# Minibinder variants against eukaryotic translation initiation factor 5

The target is eukaryotic translation initiation factor 5 from Adineta steineri, possibly a single domain of it.

Target sequence: MPKLLAKVEGTGNGIKTVIVNASAIAKALSRPTTYVTKFFGCELGAQVQMNAKDDRYIVNGSHDCEKLQNLLDAFIKRFVLCPNCDNPETRLVCLVL

Starting binder sequence: SYAREILRGYIEMGEKFARRYDGDKMRELRALIREARRALAGGASVREMQRLGPKIMDYIVQN

Backbone model:
Amino acid sequence: MPKLLAKVEGTGNGIKTVIVNASAIAKALSRPTTYVTKFFGCELGAQVQMNAKDDRYIVNGSHDCEKLQNLLDAFIKRFVLCPNCDNPETRLVCLVL
Amino acid sequence: SYAREILRGYIEMGEKFARRYDGDKMRELRALIREARRALAGGASVREMQRLGPKIMDYIVQN
């Protein structure tokens, strides 16, 4: 799975964090990019902007990559990994969505 | 089972999201959550649980 890459854009009240490789991450997890992005927004209390046509996925506010990576790990544990096994290989067997 | 744990995760996320808002905006979400909780309690099929989880998340994504 690719490492999360984020870039903070803008200043002041318009500051936002672009998840540069959101679609690549979602593809590796076999989950909709919108689910991953909205999960970040819900956990951070931030609005998100999602444009699949332009492949832009944005969380409002300034958030560093470490924080976002920790949230991604939480998403994976809760919604992607089988609760009976943490082995990444068994994720393919447990993904019956 | 795996399907049950995934649905429970969606329910928890839905409840967290709904708590951020007041009023009728979240009425439909709360109804979906209630339906999902009944499915867990009543031993719903894997297919039904797999249908309900994404409905909750789709609502959250749209709002």

All structures here are computer models, and all binding effects are predicted from them, not measured.

## E5D, I6V and I60F

Together, binder mutations E5D, I6V and I60F are predicted to be deleterious. In the starting design, E5 has no stable partner, I6 on helix 1 rests against target F79, and I60 on helix 3 meets target K38. The variant cannot be placed reliably, so no single mutation can be blamed. The starting design stays.

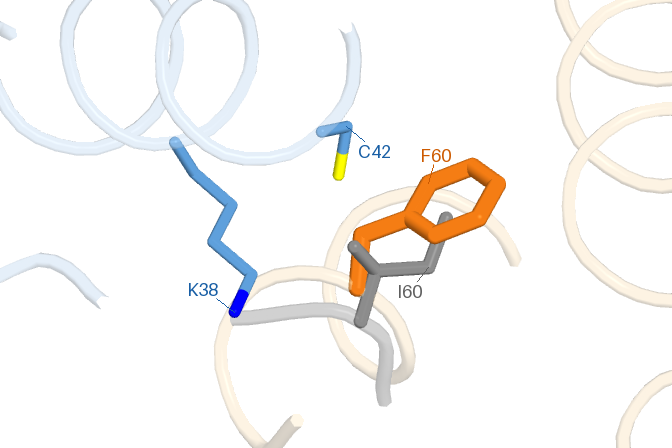
I60F near target K38 and C42, with the old side chain in gray, the new one in orange and target residues in blue. Dashes in these pictures mark polar contacts in a single prediction; the text goes by what most predictions agree on, which may be fewer bonds.

## R20S

R20S is predicted to be neutral and is not kept. On helix 1, R20 only grazes target G45 and A46, and serine makes no lasting contact. The long, charged side chain appears dispensable.

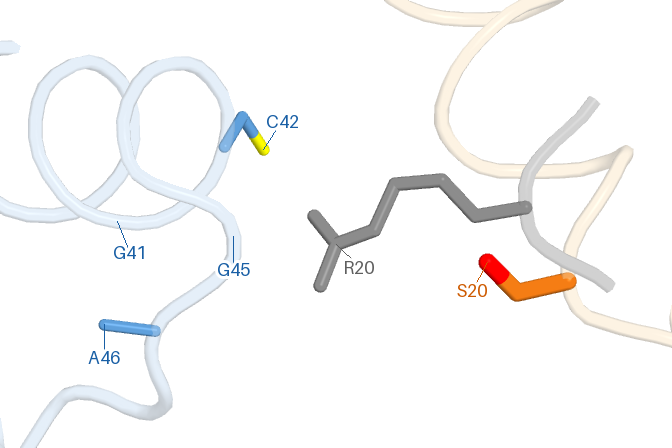
R20S beside target G41, C42, G45 and A46.

## G9N

The modelled interface improves with G9N. G9, on helix 1, hardly reaches target R78 and F79. Asparagine lies against both and hydrogen-bonds to the R78 backbone, so its small amide plausibly fills a gap while satisfying a polar group. This becomes the best design so far.

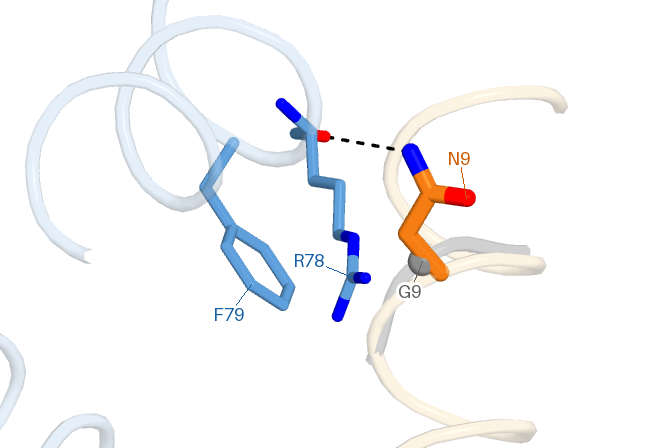
G9N with target R78 and F79.

## R20H and V61L

With R20H and V61L, the modelled interface deteriorates sharply. R20 is peripheral, whereas V61 on helix 3 nestles against T34, Y35 and K38 of a target helix. A larger leucine might crowd that site, but the variant has no dependable pose and the mutations are not separated. Both are dropped.

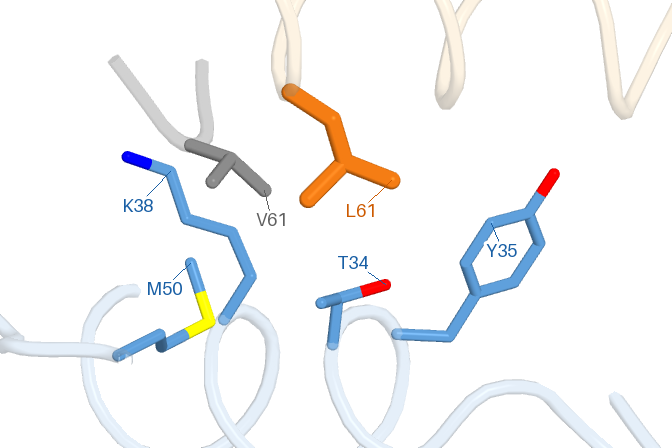
V61L among target T34, Y35, K38 and M50.

## I60Q

I60Q is predicted to be strongly deleterious and is discarded. Binder I60 lies against target K38, and with glutamine the model finds no convincing binding arrangement. Lysine has a long hydrocarbon stem, which may favor a branched, nonpolar neighbor. Isoleucine could also help hold the binder's fold together.

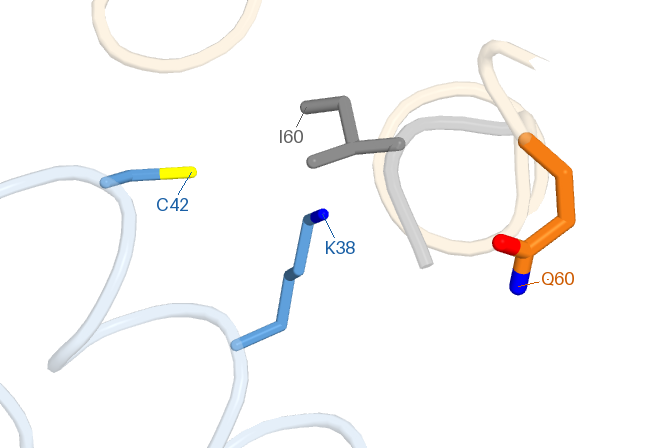
I60Q laid onto the earlier design's pose, near target K38 and C42.

## I6V

On its own, I6V leaves the modelled interface about the same. Binder I6 sits against target F79, while the shorter valine only brushes R78 and F79. The lighter contact has no evident cost in this background, and I6 stays.

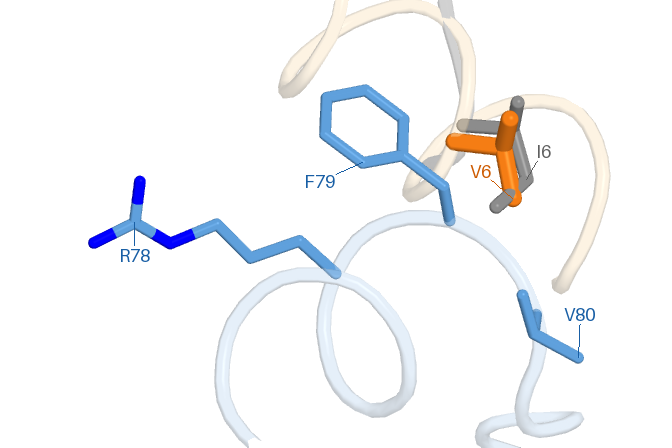
I6V beside target R78, F79 and V80.

## P54K and M57F

The helix 3 pair P54K and M57F is predicted to be deleterious. Lysine preserves proline's backbone hydrogen bond to target Y35. Phenylalanine keeps methionine's contact with Y35 and also reaches target F75 and F79. The contacts do not explain the decline, though they show that more aromatic packing need not help. Neither mutation is kept.

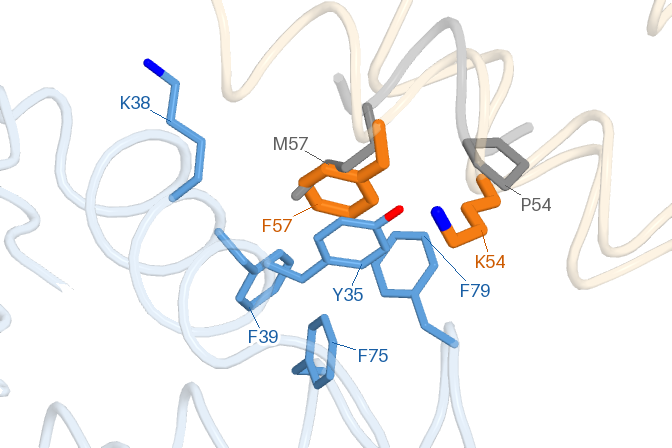
M57F and P54K with target Y35, K38, F39, F75 and F79.

## E5Y

The predicted effect of E5Y is neutral. In the best design so far, E5 touches target P83. Tyrosine does too and adds a hydrogen bond to the target K77 backbone, while binder Y2 gains contact with target C94 and L95. These additions bring no clear advantage, so E5 remains.

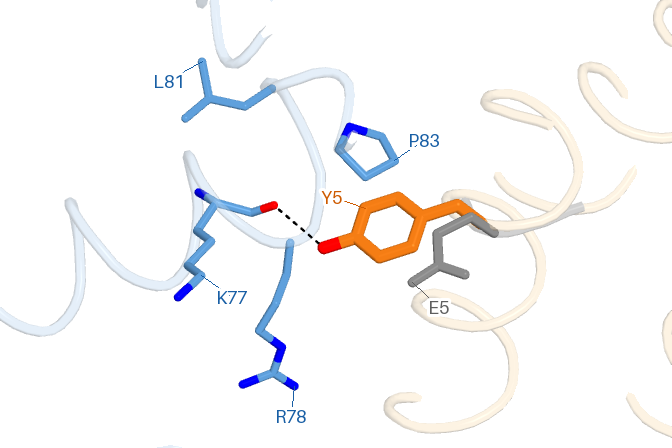
E5Y near target K77, R78, L81 and P83.

## Y2Q

Y2Q is predicted to be neutral. Near the start of helix 1, Y2 hydrogen-bonds to the target V80 backbone and covers L81, C82 and P83 in the same loop. Glutamine retains only P83. Binder E5 also loses P83, and I6 and M13 lose target F79. The contacts do not explain why this costs so little. The mutation is not adopted here.

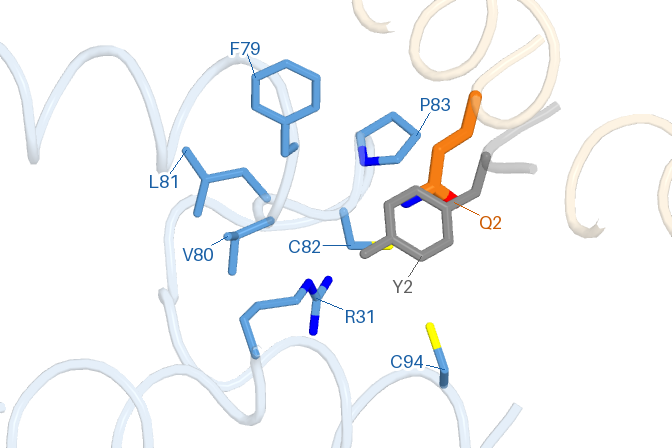
Y2Q with target R31, F79, V80, L81, C82, P83 and C94.

## I6V, R20L and Q50N

The modelled interface deteriorates when I6V, R20L and Q50N are combined. V6 gives up target F79 and just skims R78, L20 settles against target G45, and N50 on helix 3 loses a faint contact with target L97. Elsewhere, binder Y2 lets go of V80 and L81, and P54 loses its hydrogen bond to Y35. Loosening on both helices may account for the result, and the set is dropped.

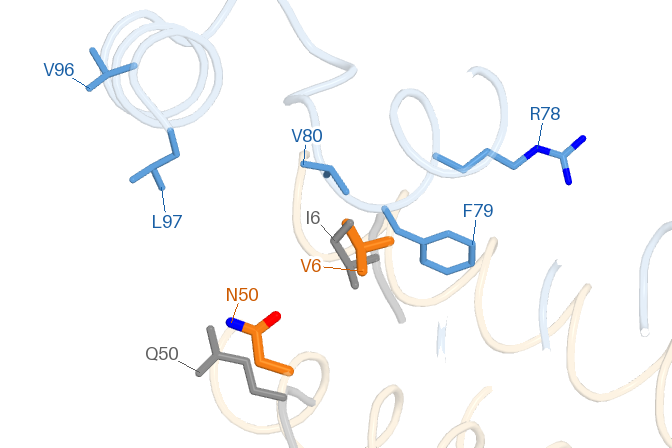
I6V and Q50N near target R78, F79, V80, V96 and L97.

## N9D and D58E

N9D with D58E is predicted to be deleterious. D9 still touches target R78 and F79 but lacks the backbone hydrogen bond, possibly because aspartate cannot donate one as asparagine does. On helix 3, E58 keeps the hydrogen bond to target Y35 and adds packing there. Binder K16 gains packing with target E43, but Y2 loses V80 and L81, and E5 loses P83. Neither mutation is isolated or retained.

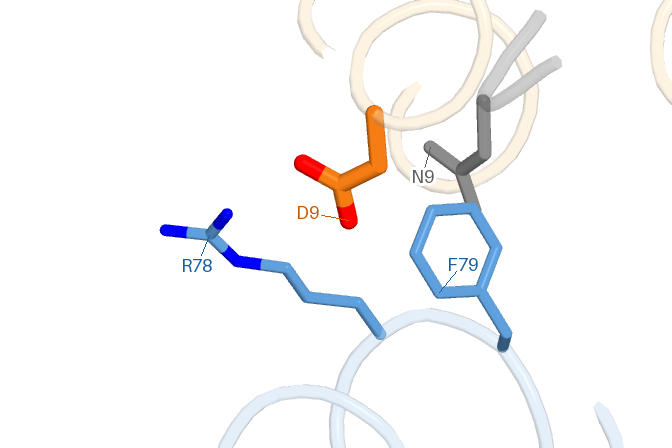
N9D beside target R78 and F79.

## Y2Q and P54A

Pairing Y2Q with P54A is predicted to be beneficial. Q2 touches target L81 and hydrogen-bonds to the C82 backbone in place of V80. A54 loses the hydrogen bond to target Y35 and only grazes it. Binder I6 gains L81, while E5 loses P83 and M13 loses F79. Since Y2Q alone is neutral, the gain seems to need P54A, perhaps because alanine suits a helix better than proline. Both enter the best design so far.

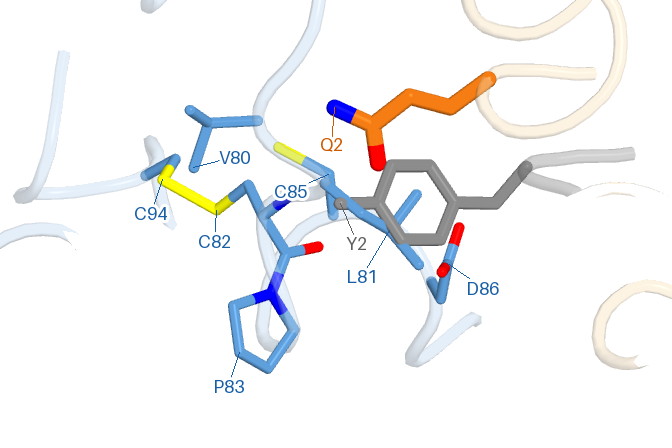
Y2Q along target V80, L81, C82, P83, C85, D86 and C94.

## I6V, K16R and A54H

With I6V, K16R and A54H, the modelled interface improves. V6 keeps isoleucine's contacts with target F79 and L81. R16 on helix 1 maintains the salt bridge to target E43, although it comes near the like-charged target R78. H54 lies against target Y35 and restores the backbone hydrogen bond, and binder M13 regains F79. A closer fit at both aromatic residues may explain the gain. All three are carried forward.

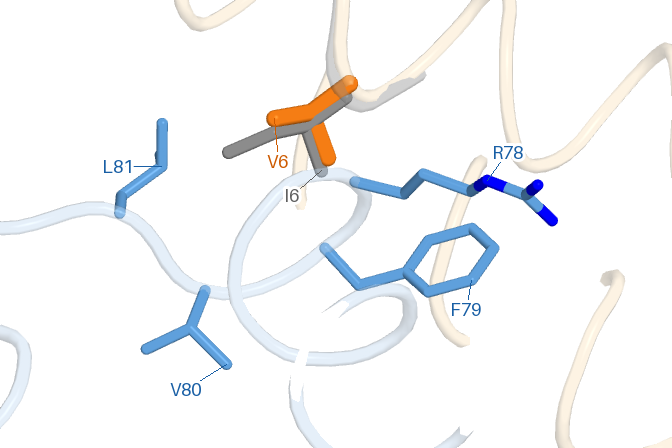
I6V with target R78, F79, V80 and L81.

## E5Y, M13L and R27I

E5Y, M13L and R27I together are predicted to be neutral. Y5 lightly touches target K77 and R78, where E5 now has no stable partner. On helix 1, M13 spans target F39, C42 and F79, but leucine reaches only F79. Position 27 on helix 2 makes no lasting target contact either way. Opposing effects could be hidden here, and none of the mutations is kept.

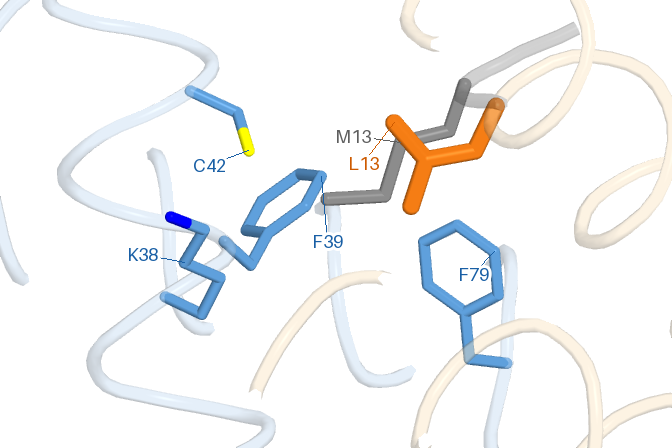
M13L near target K38, F39, C42 and F79.

## Q2R and R16K

The modelled interface is about unchanged by Q2R and R16K. R2 keeps target L81 and trades contact with C85 for a hydrogen bond to the K77 backbone. K16 holds the salt bridge to target E43 without approaching R78. Either basic residue seems able to serve at position 16, and the best design so far stands.

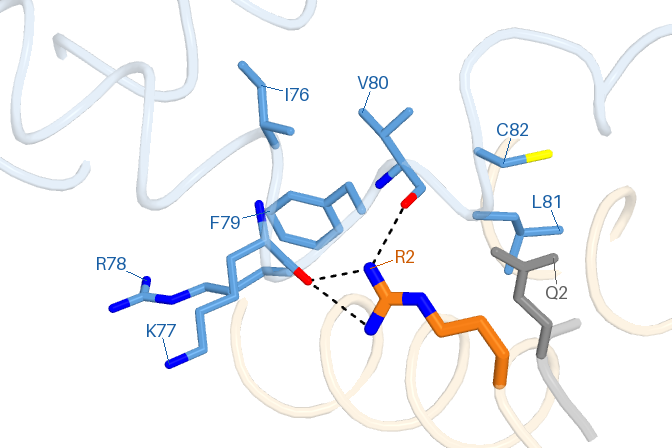
Q2R beside target residues I76 through C82.

## V6L and R20G

V6L plus R20G is predicted to be deleterious and is not kept. L6 retains target F79 but loses L81, and position 20 has no stable partner before or after. Leucine may fit less well, or glycine may weaken helix 1; this variant cannot distinguish the two.

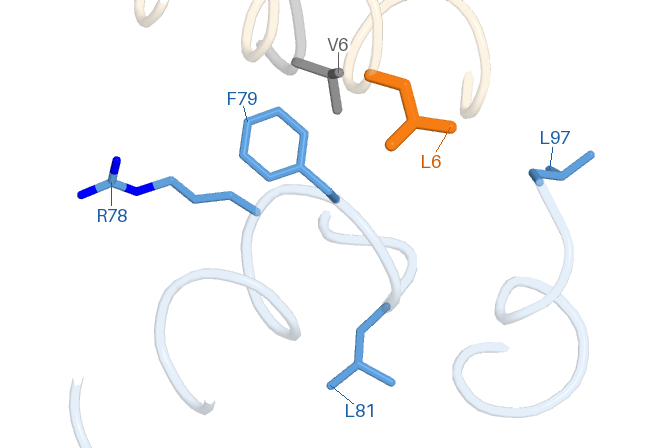
V6L with target R78, F79, L81 and L97.

## V6I

Reverting with V6I is predicted to be deleterious. Both side chains contact target F79 and L81, but with isoleucine, binder M13 loses F79. The extra carbon may shift how helix 1 sits. Because the two residues perform alike in an earlier background, the preference appears to depend on the surrounding mutations. V6 stays.

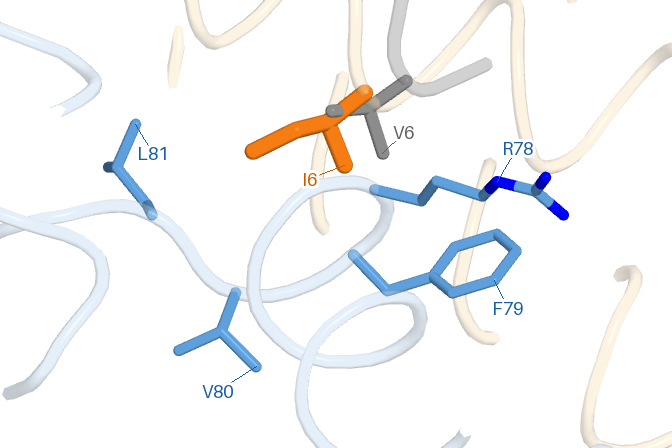
V6I beside target R78, F79, V80 and L81.

## The resulting design

The overall best design carries Y2Q, I6V, G9N, K16R and P54H. Its modelled interface is greatly improved over the start and is predicted with confidence.

Final binder sequence: SQAREVLRNYIEMGERFARRYDGDKMRELRALIREARRALAGGASVREMQRLGHKIMDYIVQN

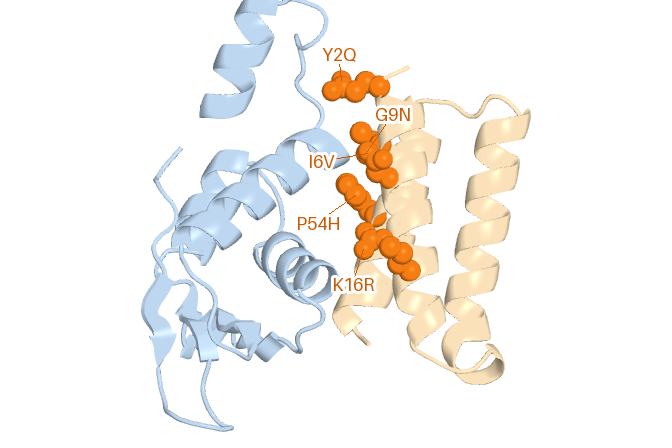
The whole final complex, with the target in pale blue, the binder in pale orange and side chains that differ from the start as orange spheres.

## What the predictions favor for this target

On binder helix 1, the predictions favor nonpolar packing around target F79 from V6, Y10 and M13, with M13 and F17 also covering target C42. Position 6 does best with compact valine in the final background. Position 9 favors asparagine, which hydrogen-bonds to the target R78 backbone and is the only mutation predicted to be beneficial alone in the starting design. A basic residue at 16 pairs with target E43. Position 2 meets target L81 and tolerates several long side chains.

Helix 3 grips target Y35 and K38. H54, M57, D58 and V61 surround Y35, with hydrogen bonds from the H54 backbone and from D58, while nonpolar M57, I60 and V61 lie against K38.

The clearest change to avoid is polar glutamine at 60. Larger side chains at 57, 58, 60 and 61, aspartate at 9 and leucine at 6 also warrant caution, though each appears only in combinations predicted to be deleterious. Extra contacts from peripheral positions 5 and 20 bring no predicted gain.